# A nanobody against the helix and strand surface of a DUF503 protein

The surface covered by the binder lay on a DUF503 domain-containing protein from Bacillota, where a glutamate-rich helix ran beside a strand of mixed hydrophobic and acidic residues. The binder was a nanobody (VHH). All structures and effects on binding described here were computed by structure prediction, and none was measured in a laboratory.

Target sequence: MYIVYGKIELFLPYCGSLKEKRKVVNSIVDRVRKRFNISIAEAGYHDLWQRTVLGFAAVADGEKKAEMVASVIQETVEGSDDPLEIIAWDVEIVPYHD

Starting nanobody: QVQLQESGGGLVQPGGSLRLSCAASGFSISIRIMSWVRQAPGEGREWVSDIQGSKGKTYYADSVKGRFTIARDNVKNTLYLLMDSLKSDDTAVYYCARRINLDKERPRYKYWGQGTQVTVSS

The predicted pose of the binder on its target:
Amino acid sequence: MYIVYGKIELFLPYCGSLKEKRKVVNSIVDRVRKRFNISIAEAGYHDLWQRTVLGFAAVADGEKKAEMVASVIQETVEGSDDPLEIIAWDVEIVPYHD
Amino acid sequence: QVQLQESGGGLVQPGGSLRLSCAASGFSISIRIMSWVRQAPGEGREWVSDIQGSKGKTYYADSVKGRFTIARDNVKNTLYLLMDSLKSDDTAVYYCARRINLDKERPRYKYWGQGTQVTVSS
């Protein structure tokens, strides 16, 4: 069993309000959750219009599956309809064995 | 255990070429930001290049653009730096590192290799 967890920090150059940021964040979170049974949420910069940190954690039954979870999160963010930049990406994949 | 092991450094004449390698173990480089950073004698660390993400997007310091190429082999879990048209100013210890942000002014690194010496002299 593997645990995949980490964070991704984004710059959102065209968000002009917290309401606009939340729409972008919610769209990304919802799309990731449709793919995986995963905990993912905004974990920092809640009060900034143009910055967010998304934290995530999931269980995977293999190392390759854990890598796929991380890859899909990154691809989902990069495929957002709203312009954004990834400014930090930090992920750990840890074996959790009997 | 995470380990980053550089190799391929050496003595080379100006205008020459080298290929540096960094074998990674304990994590997959294919989903992370991987960097080359160098340190000349008596100087601070200088960021050289990044490769990031599943698509392998690359970035270079202005001092090395057009001369250096960062690459990776996800099957061998190995990072490369192809160095062409070497100059005496390129003399440094070259480190492989796992980076966790893309901020040019405040780079942050999680793991470092031990470094490999590159010396460019006639």

Residues are numbered sequentially along each chain, not by an antibody scheme. The site spanned target Glu67 to Glu78 on the helix and Ile86 to Ile93 on the strand. In the starting binder's CDR1, Ile31 rested against target Glu67 and Val91 and made a backbone hydrogen bond to Trp89, while binder Arg32 bonded to the backbone of Val91. Ser54 of CDR2 hydrogen-bonded to target Glu75. In CDR3, Ile100 and Leu102 paired backbone to backbone with target Trp89 and Ile87, and binder Arg98 and Lys110 formed salt bridges with target Asp90 and Glu92.

Each step edited the best binder so far, called the parent, and only improvements were carried forward.

## CDR1 and CDR2 between helix and strand

Step 1, I31Y+R32Q, left predicted binding about the same. Binder Tyr31 kept the contact with target Glu67 and the bond to Trp89, but exchanged Val91 for Ala70 and Ile93. Binder Gln32 still bonded to the Val91 backbone, although it no longer packed there. Gains and losses may have offset each other, and neither edit was retained.

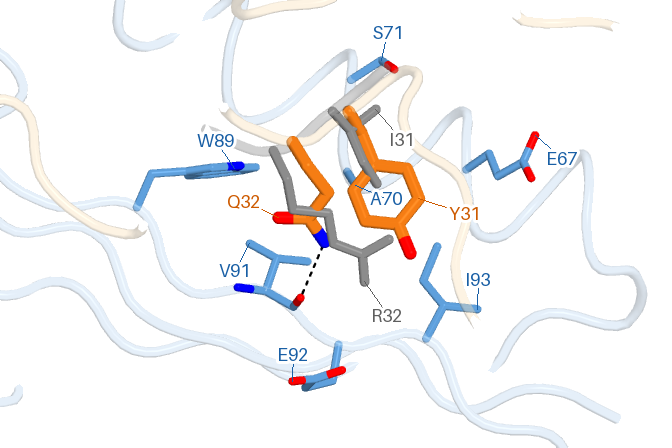
I31Y+R32Q near target Glu67, Ala70, Val91 and Ile93, with old side chains in gray, new ones in orange and target residues in blue. Here and below, any dashes link polar atoms that lie close in one sampled model; only those that persist from model to model count as bonds in the text.

In step 2, I31M weakened the modelled interaction. Isoleucine had fitted against target Glu67 and Val91, whereas the methionine variant could not be placed reliably. Since both side chains are hydrophobic, that property alone was apparently insufficient here.

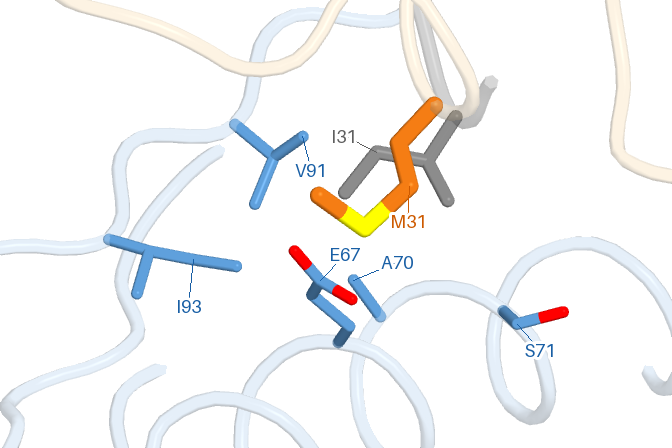
I31M beside target Glu67, Ala70, Ser71, Val91 and Ile93.

G53E, in step 3, was predicted to destabilize the complex. Gly53 of CDR2 had only grazed target Gln74, and no dependable binding geometry emerged with glutamate. Added bulk, a negative charge near an acidic helix, or the loss of glycine's backbone freedom could each have been responsible.

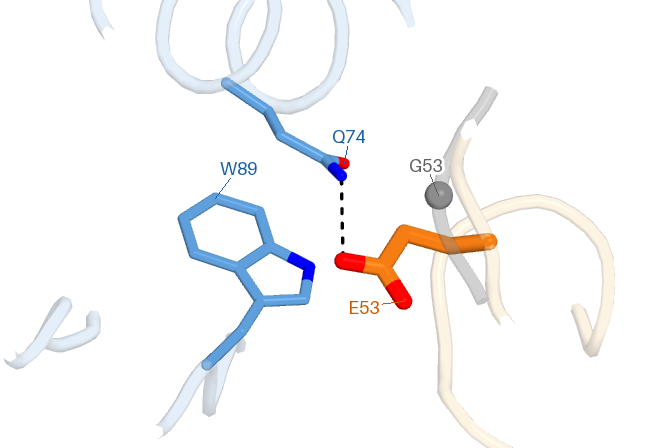
G53E with target Gln74 and Trp89.

Step 4 introduced R32Y, which was expected to enhance affinity. Like arginine, tyrosine lay against target Val91 and hydrogen-bonded to its backbone, but its more rigid ring may have done so at less cost in lost motion. Binder Ile31 gained a backbone hydrogen bond to target Gln74 and lost its Val91 contact, while binder Arg98 lost its salt bridge to Asp90. This variant became the parent.

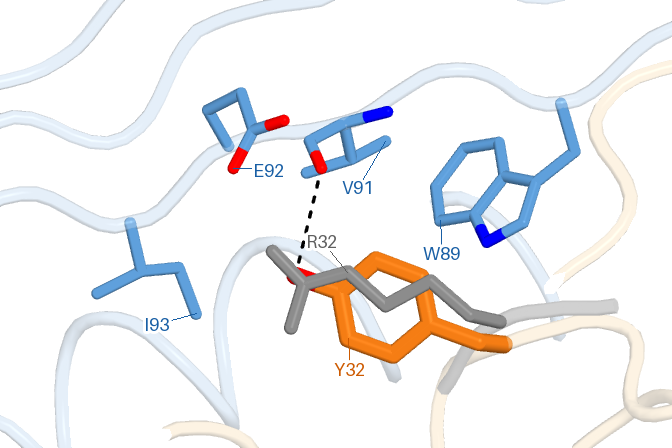
R32Y beside target Trp89, Val91, Glu92 and Ile93.

With Y32K in step 5, the modelled interface deteriorated. Tyrosine's hold on target Val91 gave way to an uncertain placement. Lysine can also donate a hydrogen bond, so the shape or flexibility of the side chain carrying the donor probably mattered too.

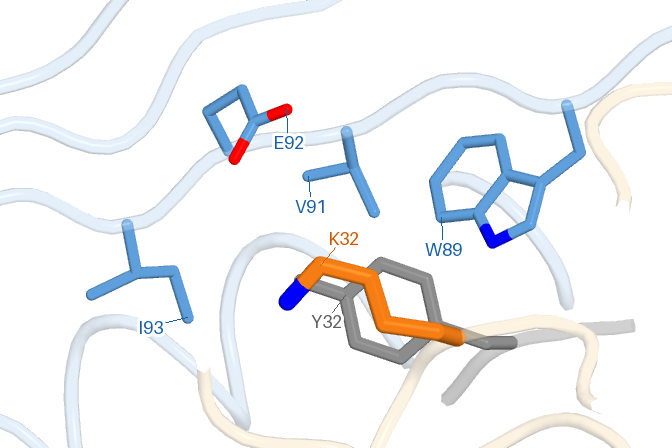
Y32K beside target Trp89, Val91, Glu92 and Ile93.

## The acidic patch and the CDR1 contacts

The variant of step 6, S30T+K110V, was predicted to bind far worse. Binder Ser30 had made no consistent contact, whereas Lys110 had paired with target Asp90 and Glu92. The variant had no trustworthy bound structure. Removing a positive charge from this acidic patch was the likelier cause, although the edits were not tested separately.

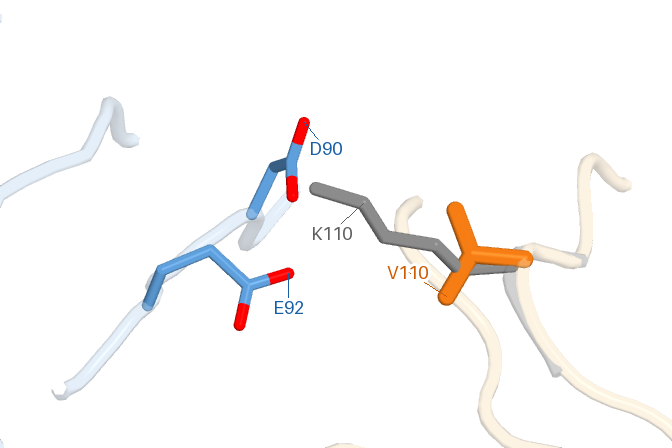
K110V near target Asp90 and Glu92, with the variant laid onto the parent's pose.

I31W made the modelled interaction much weaker in step 7. The parent's Ile31 sat against target Glu67 and Ile93, with backbone hydrogen bonds to Gln74 and Trp89. With tryptophan the binder found no convincing position, perhaps because the large indole fitted poorly beside the helix.

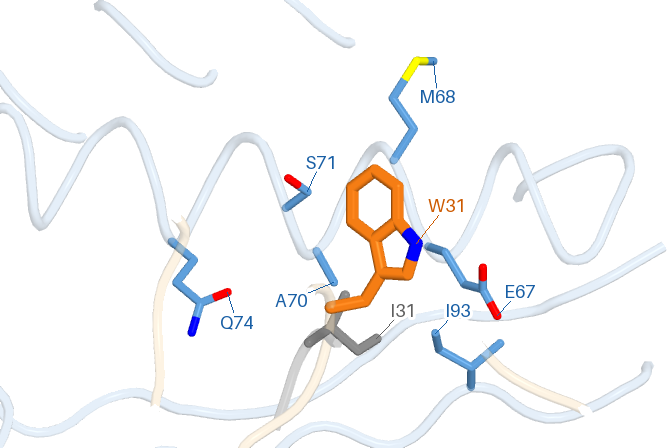
I31W among target Glu67, Met68, Ala70, Ser71, Gln74 and Ile93.

Step 8, S28T+Y32N, produced no clear change in expected affinity and was set aside. Binder Thr28, like serine, only brushed the target. Binder Asn32 gave up packing against target Val91 but preserved the bond to its backbone, suggesting that a ring was not essential. Elsewhere, binder Ile31 traded its Gln74 bond for contact with Val91, and Arg98 recovered its salt bridge to target Asp90.

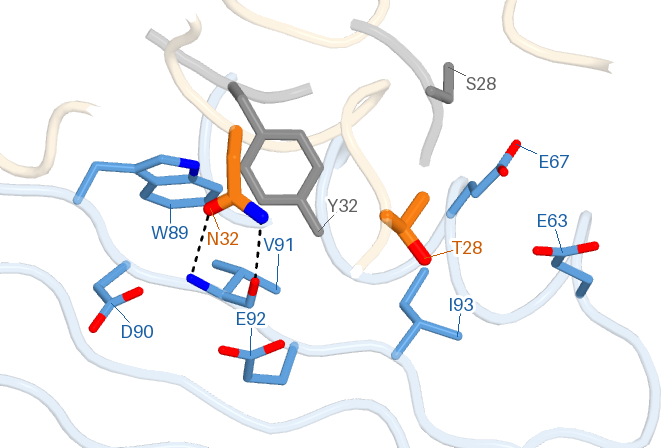
S28T+Y32N with target Glu63, Glu67 and the strand from Trp89 to Ile93.

In step 9, I31F was predicted to destabilize the complex severely. No reliable arrangement replaced isoleucine's contacts with target Glu67 and Ile93. Ring size alone was an incomplete explanation, because tyrosine had been tolerated here alongside R32Q.

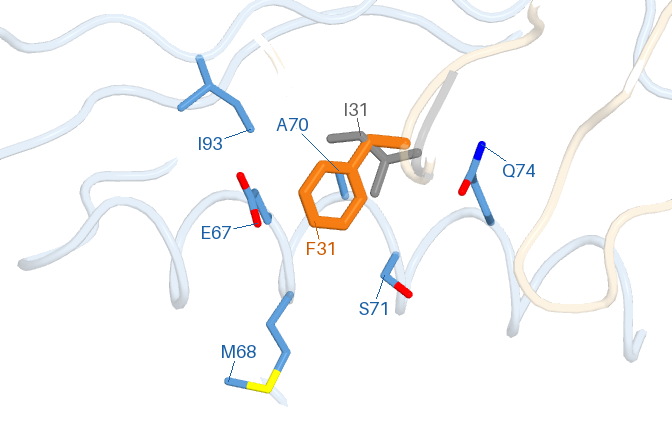
I31F laid onto the parent's pose, near target Glu67, Ala70, Ser71, Gln74 and Ile93.

## CDR3 along the strand

I100W, in step 10, left the modelled interaction about as strong as before. Tryptophan kept the backbone pairing with target Trp89 and the contact with Asp90, and also reached Ala88, while binder Ser28 settled against target Glu67. The position thus had room for a large side chain, but the extra contact brought no evident benefit, and Ile100 stayed.

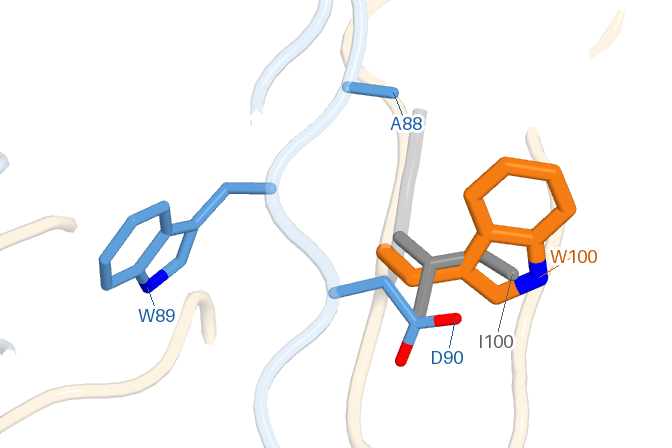
I100W against target Ala88, Trp89 and Asp90.

The modelled interface improved with S28R+I100V in step 11. Binder Arg28 lay against target Glu67, which serine had scarcely reached, and binder Val100 reproduced isoleucine's contacts with Trp89 and Asp90. The hydrogen bonds from binder Ile31 to target Gln74 and from binder Ser54 to target Glu75 were lost. A long, positive side chain plausibly suited the acidic helix, although no salt bridge was seen and neither edit was isolated. Both passed into the new parent.

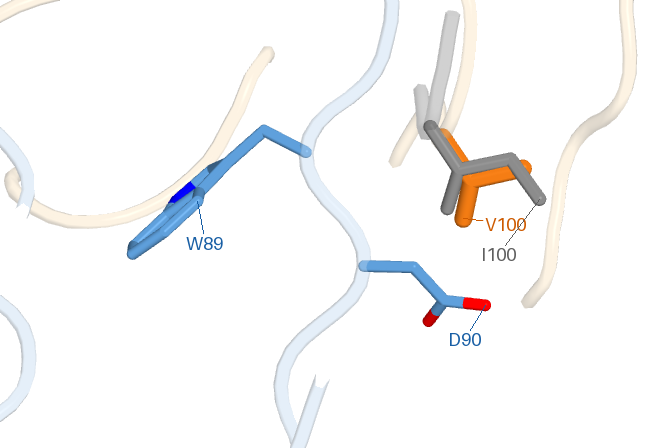
I100V against target Trp89 and Asp90.

Step 12, G53E+V100M, was expected to reduce affinity sharply. Binder Gly53 had skimmed target Gln74 and Glu78, and binder Val100 had lain along the strand, but the variant's position was unresolved. G53E had already been unfavorable alone, so methionine's share of the loss remained unknown.

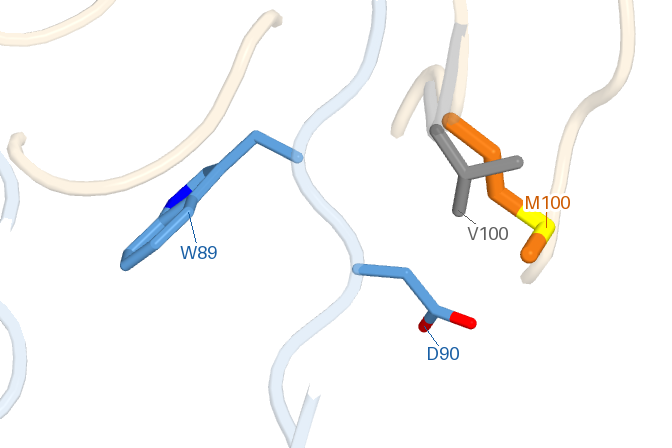
V100M beside target Trp89 and Asp90.

With V100S in step 13, the nanobody was predicted to bind much worse. Valine had paired with target Trp89 and rested on Asp90, while the serine variant yielded no dependable complex. Serine has the same backbone groups, so the pairing probably needed support from a larger, nonpolar side chain, as valine, isoleucine and tryptophan had provided.

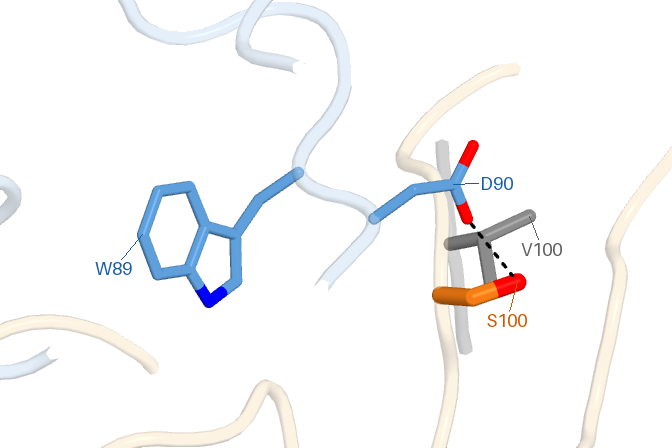
V100S beside target Trp89 and Asp90.

## CDR1 and CDR2 around target Trp89 and Val91

Y32L weakened the modelled interaction in step 14. Leucine has no side-chain donor for the backbone of target Val91, and it made only glancing contact with that residue and Trp89. Binder Ile31 also lost touch with target Glu67. Binder Arg28 gained a salt bridge to Glu67 and contact with Glu63, and binder Ile33 met Trp89, but these additions apparently could not compensate.

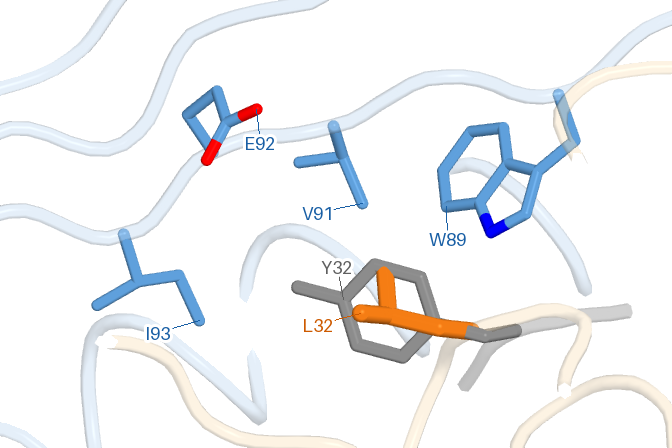
Y32L near target Trp89, Val91, Glu92 and Ile93.

In step 15, I31H caused the modelled interface to deteriorate greatly. Isoleucine had contacted target Glu67 and made a backbone hydrogen bond to Trp89, whereas no contacts could be assigned with confidence to histidine. A flat, polar ring may have been a poor substitute for the branched hydrocarbon.

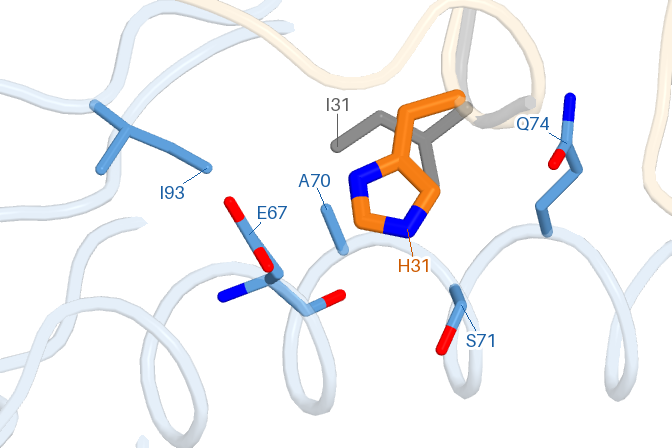
I31H laid onto the parent's pose, near target Glu67, Ala70, Ser71, Gln74 and Ile93.

Q52F, in step 16, was predicted to stabilize the complex greatly. Gln52 of CDR2 had had no lasting contact with the target, but phenylalanine nestled against target Ile86 and Trp89, and binder Ile33 also came to rest on Trp89. The gain probably came from burying a hydrophobic patch that polar glutamine had left unused. The edit was carried forward.

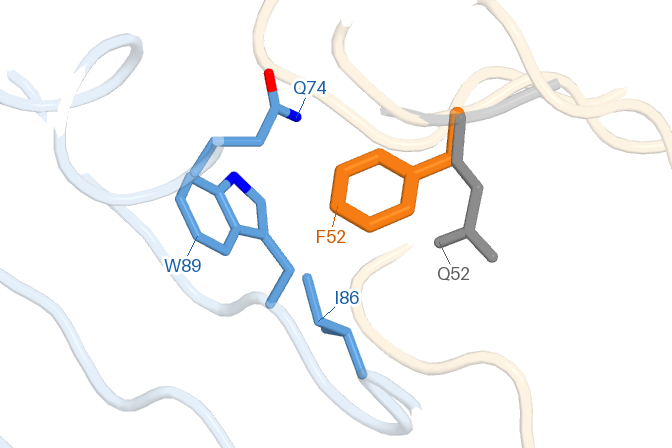
Q52F with target Gln74, Ile86 and Trp89.

Step 17 applied Y32L to this new parent, and the variant was predicted to bind worse. The bond to the backbone of target Val91 disappeared again, and binder Arg28 again gained its contacts with Glu63 and Glu67. Binder Ile31 shifted from target Glu67 to Ala70, while binder Ser54 lost its hydrogen bonding to target Glu78. The same outcome in two backgrounds supported a role for a hydrogen bond donor at position 32.

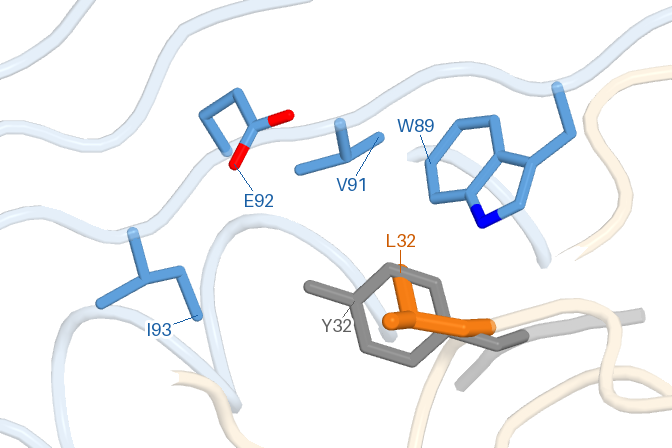
Y32L near target Trp89, Val91, Glu92 and Ile93.

Step 18 repeated I31F in the same parent, where it was expected to reduce affinity steeply. This time phenylalanine could be placed, and it matched isoleucine in touching target Glu67 and Ser71 and making the backbone hydrogen bond to Trp89. The contacts therefore did not explain the loss.

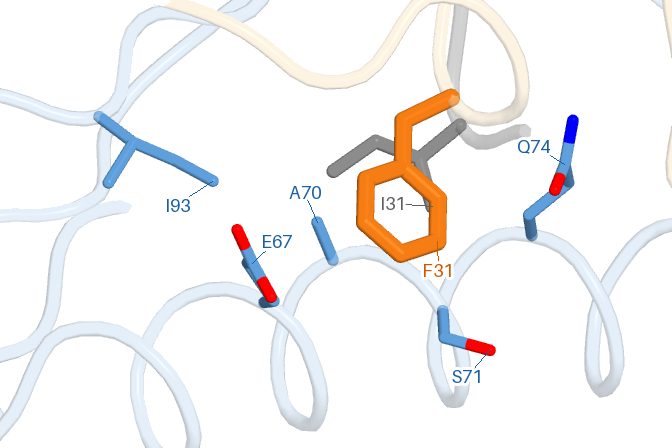
I31F among target Glu67, Ala70, Ser71, Gln74 and Ile93.

## The interface as a whole

The best design was that of step 16, which carried S28R+R32Y+Q52F+I100V. Its interface was modelled with confidence, and it was predicted to bind far better than the starting nanobody.

Final nanobody: QVQLQESGGGLVQPGGSLRLSCAASGFRISIYIMSWVRQAPGEGREWVSDIFGSKGKTYYADSVKGRFTIARDNVKNTLYLLMDSLKSDDTAVYYCARRVNLDKERPRYKYWGQGTQVTVSS

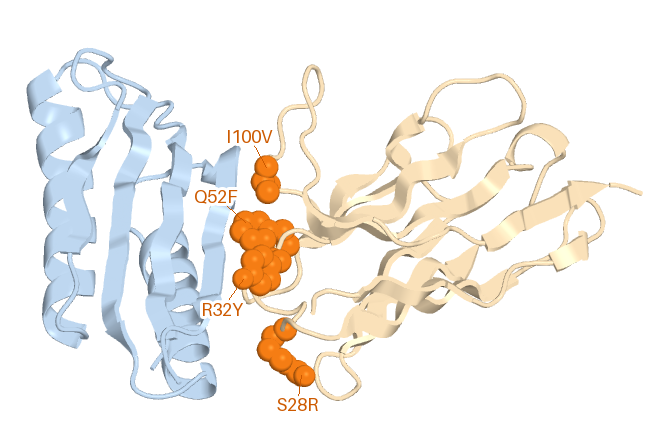
The whole final complex, with the target in pale blue, the binder in pale orange and the side chains that differ from the start as orange spheres.

The predictions favored a binder that followed the target's strand and covered the hydrophobic surface beside it. In CDR3, Val100 and Leu102 supplied backbone pairing, with Asn101 resting on target Ala88 between them, and position 100 accepted valine, isoleucine or tryptophan. The largest gain came from phenylalanine at binder position 52, over target Ile86 and Trp89, with binder Ile33 alongside.

In CDR1, the models preferred isoleucine at position 31 to every replacement tested alone. Position 32 was best served by a side chain that hydrogen-bonded to the backbone of target Val91, with tyrosine the best supported choice and asparagine comparable when paired with S28T. Positive residues faced the target's acids: binder Arg98 at Glu92, Lys110 at Asp90 and Glu92, and Arg28 at Glu67, although their individual contributions were not isolated.

The predictions disfavored methionine, phenylalanine, tryptophan or histidine at binder position 31, leucine or lysine at 32, glutamate in place of Gly53, serine at 100 and, probably, the loss of Lys110.